The target is a carbohydrate binding domain-containing protein from Actinomycetes, and the sequence here may be just one domain of it. The site is a stretch of beta strands and neighbouring loops, rich in tryptophan and tyrosine, and the binder is a 92-residue minibinder.

Target sequence: MVNGGFEAGSTSGWSCQAGDRVVTSPVHSGSYALAGTPDNSTTAQCTQTVTVSPNTTYTLSAWVNGSYVYLGANAASGDVNTWTPGTNGTYQQLSLRLTTGATQTSLTLYIHGWYAQPTYYADDITLN

Starting binder: QIERVDVDEDEDPDVVVERIRKKYKKFKKRLDKKSKKQFEHLLEPLRRTAKIIGLVAVELEIVVNDGKSFLLITVFLKSGKIFYIYIPMKNQ

Every structure and every effect on binding below comes from computational prediction, not from measurement.

At the start, the binder's helix 2 lies across target W83, P85, Y68 and W114, reaching N40 and Y115 at its far end. Binder strand 4 makes backbone hydrogen bonds to target N81 and W83, and binder D66 forms a salt bridge with target R97. Changes always refer to the binder, and each variant is compared with the parent sequence, meaning the best design up to that point.

Were the binder to take on L77S, the predicted result would be a large loss of binding. L77, on strand 3, rests against target Y115, while serine makes no lasting contact, and binder F83 also loses target H112. New contacts elsewhere do not compensate, which suggests that nonpolar cover for the Y115 ring matters.

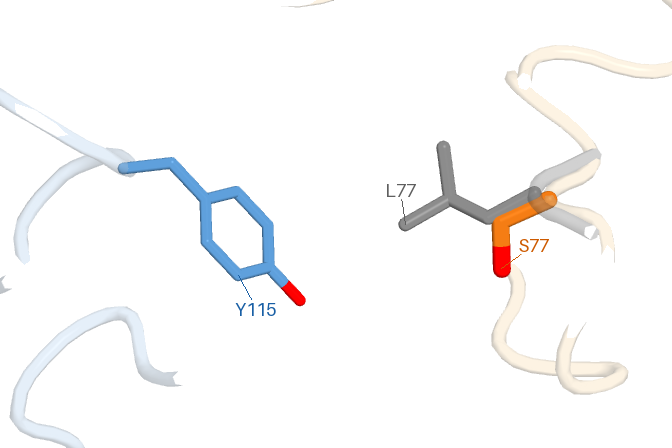
L77S beside target Y115, with the old side chain in gray, the new one in orange and target residues in blue. Only one of the repeated predictions is pictured each time, with dashes for its possible hydrogen bonds; only those that persist from model to model count as bonds in the text.

H41Q with P45H, both in helix 2, is a large loss for modelled binding. Position 41 keeps its contacts with target Y68 and P85. The proline lies against target Y68, and the histidine adds hydrogen bonds to target W114 and Q117. The contacts look richer and don't explain the result, though a rigid polar ring may fit poorly among these aromatics.

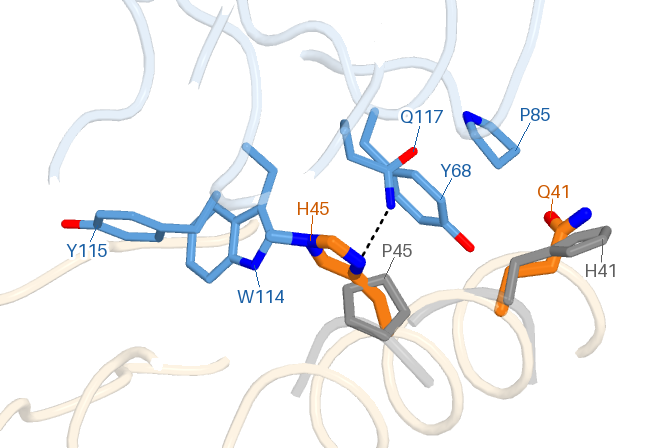
P45H and H41Q with target Y68, P85, W114, Y115 and Q117.

After I52H, the binder is expected to bind much more loosely. The isoleucine in helix 2 sits against target N40, which histidine only grazes, and binder L42 comes away from target W83. A branched aliphatic side chain probably seats this helix better.

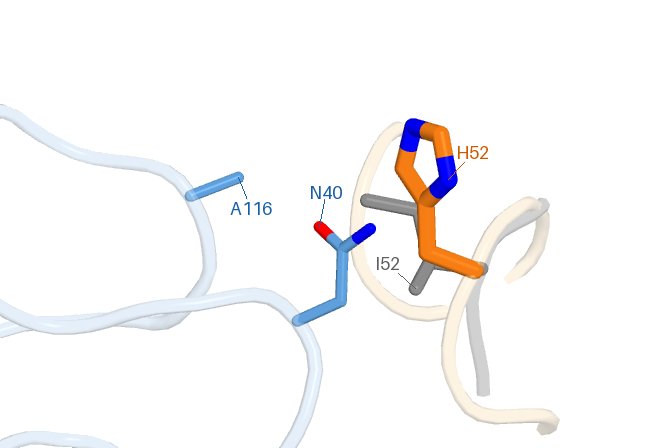
I52H near target N40 and A116.

N65V leaves the computed hold on the target far looser than that of the parent sequence. N65, on strand 2, only brushes target S77, V80 and R97, but with valine those light contacts go, along with the salt bridge from binder D66 to R97. The asparagine may help position its charged neighbour.

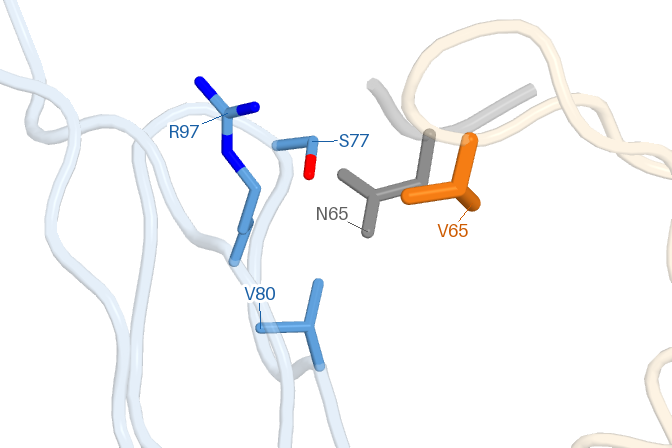
N65V with target S77, V80 and R97.

According to the prediction, the N65D plus Y86K variant binds far worse than the parent sequence. Y86, on strand 4, normally lies along target D79, V80 and N81, but this variant cannot be placed reliably on the target, so there are no new contacts to read. Either new charge could be responsible.

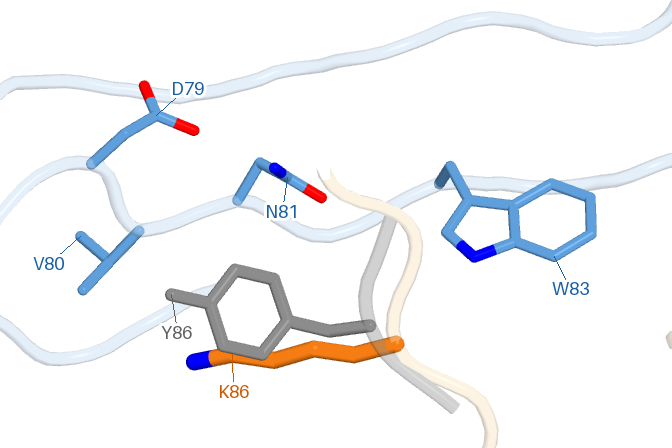
Y86K with target D79, V80, N81 and W83.

Q38I and F83Q together give a binder predicted to be on par with the parent sequence, which stays. In helix 2, isoleucine meets target W83 as glutamine does. On strand 4, the phenylalanine sits among target T43, H112, W114 and Y115, whereas glutamine stays against W114 and Y115 and hydrogen bonds to H112 and Y115. Polar contacts seem able to stand in for the ring.

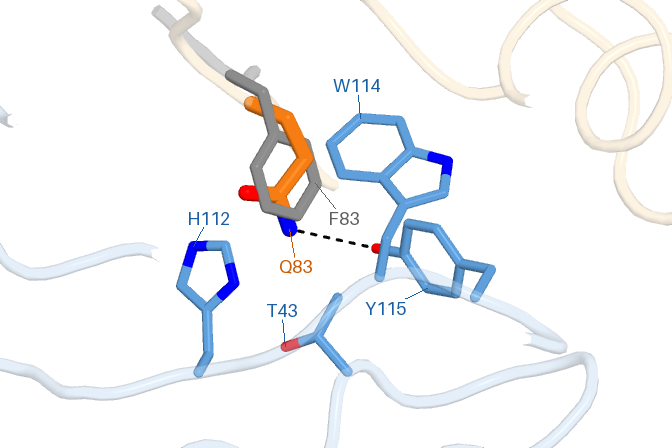
F83Q among target T43, H112, W114 and Y115.

Were the binder to take on H41Q alone, the result would be an improvement in predicted binding. Both residues make a backbone hydrogen bond with target Y68 and touch target P85, so the contacts don't account for the gain. H41Q joins the parent sequence, and it points to P45H as the trouble in the earlier pair.

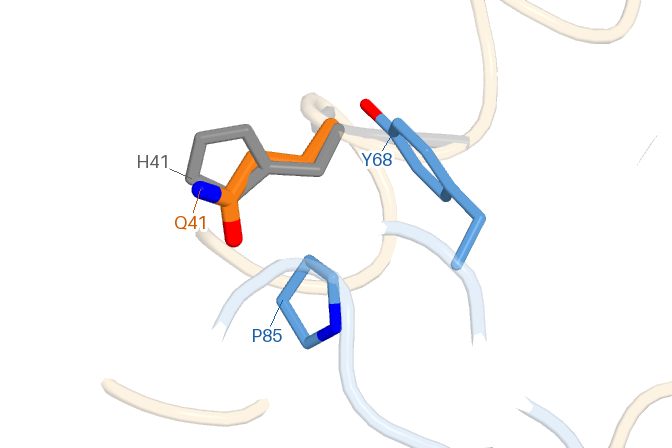
H41Q beside target Y68 and P85.

Q38I with N65I is a large loss for computed binding. Position 38 still meets target W83, but I65 gives up the asparagine's faint contact with target V80 and R97. Binder R48 and I85 also lose target A116 and Y70, respectively. The resemblance to N65V makes position 65 the likelier cause.

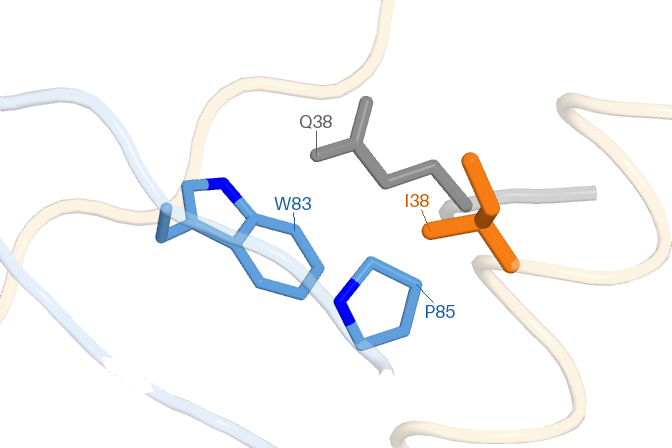
Q38I with target W83 and P85.

After R48F and I87L, the binder is predicted to bind more loosely. In helix 2, phenylalanine still touches target A116 but cannot reproduce the arginine's hydrogen bond to that residue's backbone. On strand 4, leucine meets target W83 more fully than isoleucine does, while binder I85 loses target Y70. The missing hydrogen bond is a plausible cost, but the changes are not separated.

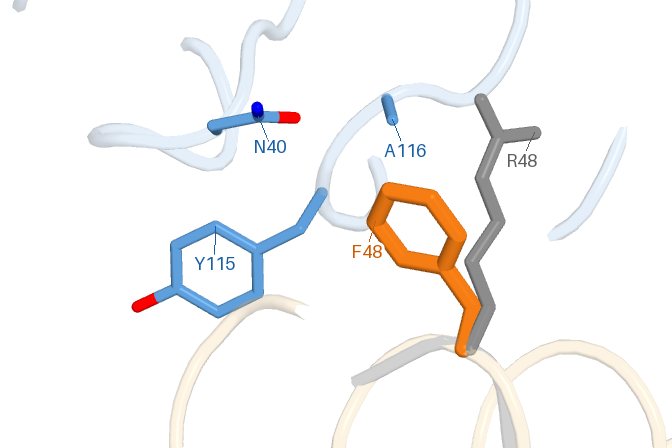
R48F near target N40, Y115 and A116.

Q41W with Y86K leaves the modelled hold on the target much looser. No dependable bound arrangement emerges to replace the contacts of Q41 with target Y68 and P85, or of Y86 with the target strand. Both variants carrying Y86K behave this way, which casts suspicion on the lysine without clearing the bulky tryptophan.

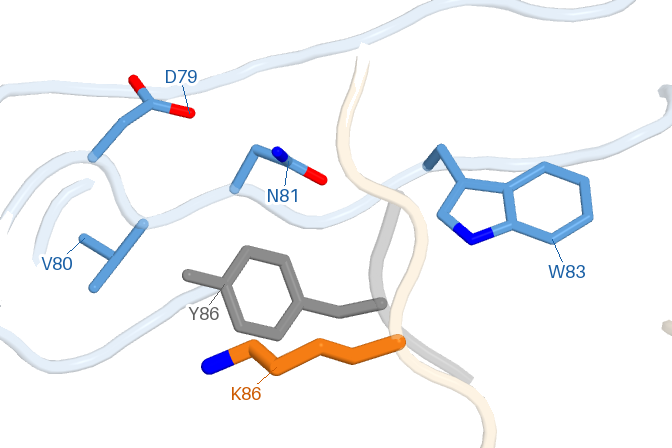
Y86K alongside target D79, V80, N81 and W83.

The prediction has the I85W variant binding worse than the parent sequence. This strand 4 isoleucine touches target Y70 and W83. Tryptophan keeps Y70 but trades W83 for target W114, and binder Y86 next door loses its snug contact with target N81. The indole may be too large to let the strand lie comfortably.

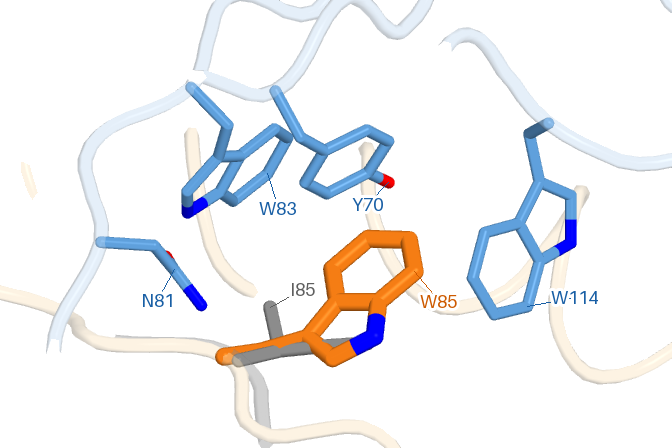
I85W among target Y70, N81, W83 and W114.

L77K and Y86G make for what is expected to be a far poorer binder. Lysine abandons the leucine's contact with target Y115, and glycine keeps only a trace of contact with target W83 where tyrosine covers V80 and N81. The whole binder shifts, plausibly because it loses nonpolar support at separate parts of the site.

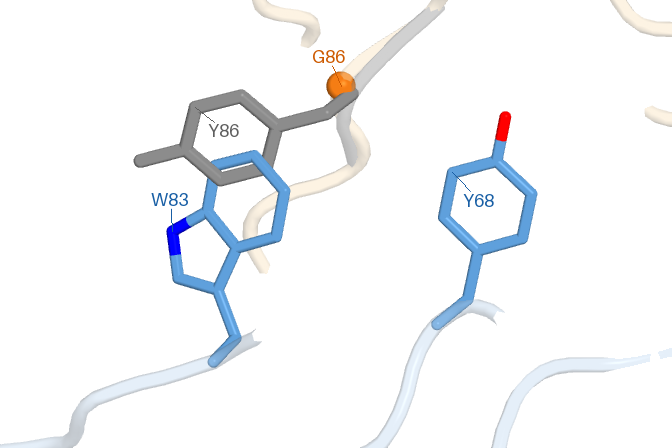
Y86G with target Y68 and W83, the old binder overlaid on the new pose.

Were the binder to take on F83E, predicted binding would improve. Glutamate gives up the ring's contacts with target T43 and H112, stays against W114 and Y115, and hydrogen bonds to Y115. Elsewhere, binder Q38 gains a hydrogen bond to the backbone of target W83, and binder I53 and N65 settle against target N40 and V80. The benefit may lie in this overall seating more than in any single bond. F83E is carried forward with H41Q.

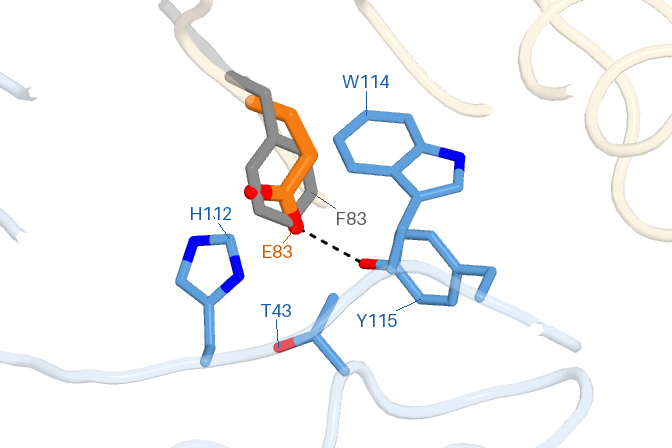
F83E among target T43, H112, W114 and Y115.

P45L with I85N is a gain for modelled binding. Leucine keeps the proline's contact with target Y68 and extends to W114 and Q117, the same neighbours histidine reaches, but with a flexible nonpolar side chain that also suits a helix. Asparagine stays against target Y70 and W83, lets go of W114 and hydrogen bonds to Y70. Binder L46 and T49 now lean on target W114, and binder R48 moves from target A116 to a hydrogen bond with Q117. Neither change can take the credit alone, and both enter the parent sequence.

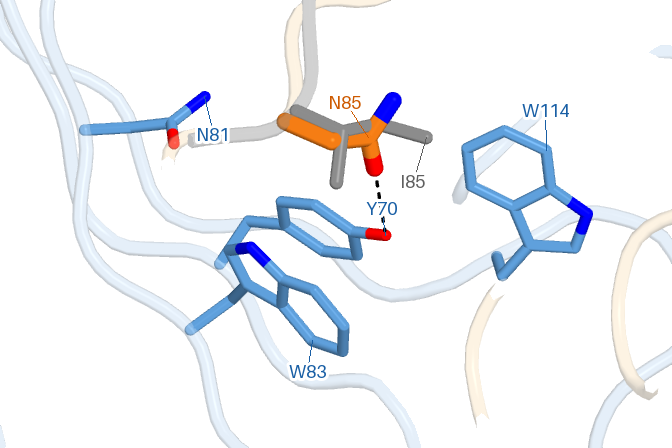
I85N with target Y70, N81, W83 and W114.

After K81M, the binder is expected to bind as before. The strand 4 lysine hydrogen bonds to the backbone of target S41, while methionine merely skims target Y115. That bond appears dispensable, perhaps because water competes for it. The parent sequence keeps K81.

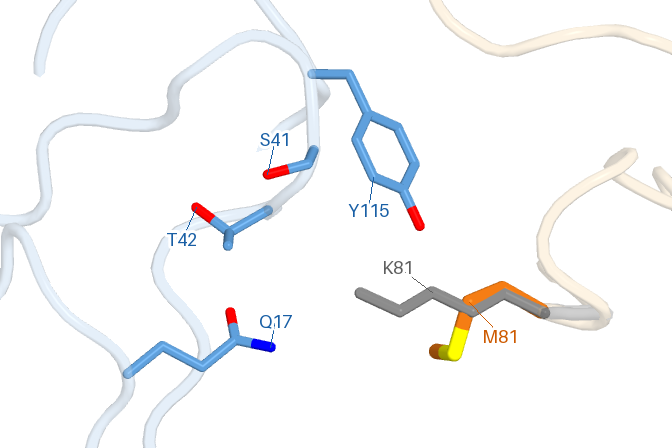
K81M near target Q17, S41, T42 and Y115.

Q38Y with Y86L leaves the predicted hold about as it was, and neither is kept. Y38 loses the glutamine's hydrogen bond but lies against target W83 and P85. L86 gives up target D79 yet retains contact with V80 and the backbone hydrogen bonds to N81 and W83, which may be the essential job of this position.

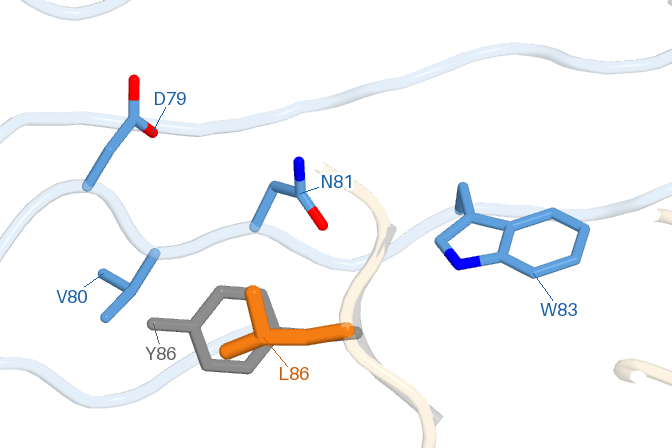
Y86L with target D79, V80, N81 and W83.

According to the prediction, the E83P variant binds much like the parent sequence, so E83 stays. Proline keeps target W114 but loses Y115, hydrogen bond included. The advantage of glutamate over phenylalanine therefore probably does not rest on its charge or that bond, and may owe something to removing the large ring.

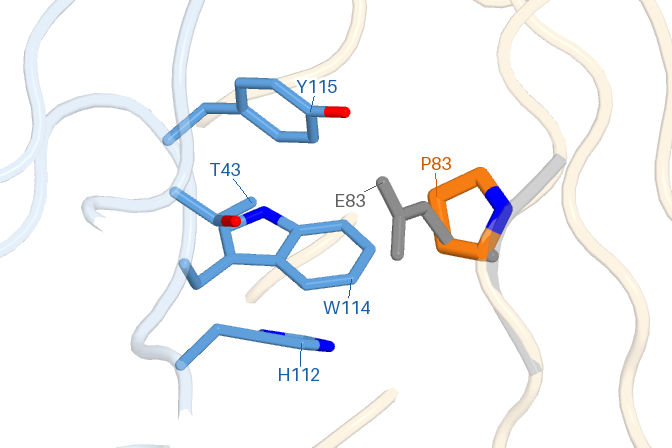
E83P among target T43, H112, W114 and Y115.

Q38I on its own gives a binder computed to be level with the parent sequence, and it is not adopted. Isoleucine loses the hydrogen bond to the backbone of target W83 but still touches that residue and adds P85. Nonpolar contact seems a fair exchange here, which further implicates N65I in the earlier pairing, although the parent sequence has changed since.

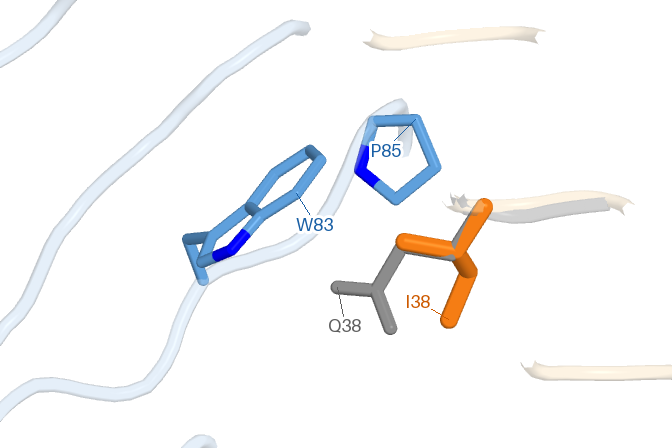
Q38I beside target W83 and P85.

Were the binder to take on Y86F, there would be essentially no change in predicted binding. Without the hydroxyl, the hydrogen bond to the backbone of target D79 goes, but the ring still covers D79, V80 and N81 and the backbone bonds to N81 and W83 persist. The hydroxyl looks optional, and the parent sequence retains Y86.

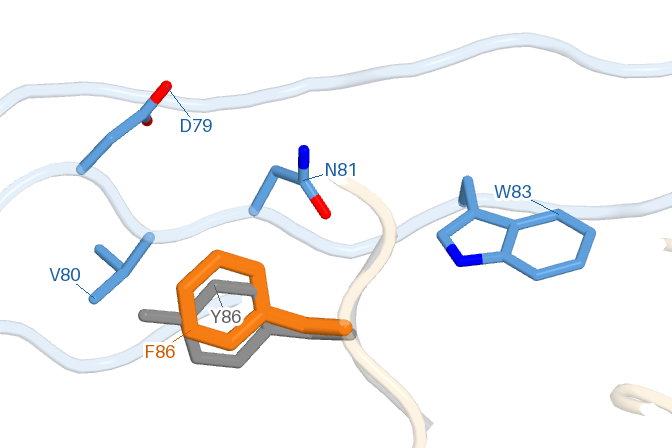
Y86F with target D79, V80, N81 and W83.

The best design of the series carries H41Q, P45L, F83E and I85N. It is predicted to bind far better than the start, and its interface is modelled with confidence.

Final binder: QIERVDVDEDEDPDVVVERIRKKYKKFKKRLDKKSKKQFEQLLELLRRTAKIIGLVAVELEIVVNDGKSFLLITVFLKSGKIEYNYIPMKNQ

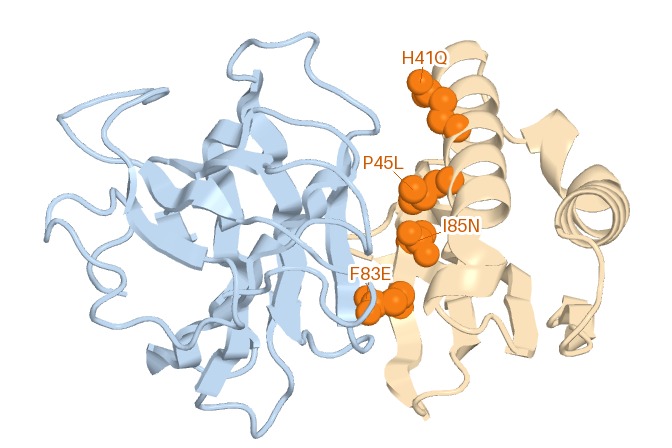
The whole final complex, with the target in pale blue, the binder in pale orange and side chains that differ from the start as orange spheres.

For this target, the predictions favor a binder strand that makes backbone hydrogen bonds to target N81 and W83, next to a helix that covers the aromatic surface. Aliphatic side chains suit that surface and its rim: binder L77 against target Y115, I52 against target N40, and L45, favored together with N85, against target Y68 and W114. Binder position 86 does best with a sizeable hydrophobic side chain over target V80, whether tyrosine, phenylalanine or, alongside Q38Y, leucine.

The favored polar residues in the binder are glutamine at 41, asparagine at 85 beside target Y70, N65 and D66 facing target R97, and probably arginine at 48. Position 83 does equally well with glutamate or proline against target W114, and positions 38 and 81 appear tolerant. The predictions argue against histidine at 45 or 52, serine at 77, tryptophan at 85 and branched hydrophobic residues at 65. Lysine at 77 and lysine or glycine at 86 also look worth avoiding, though that evidence comes only from paired changes.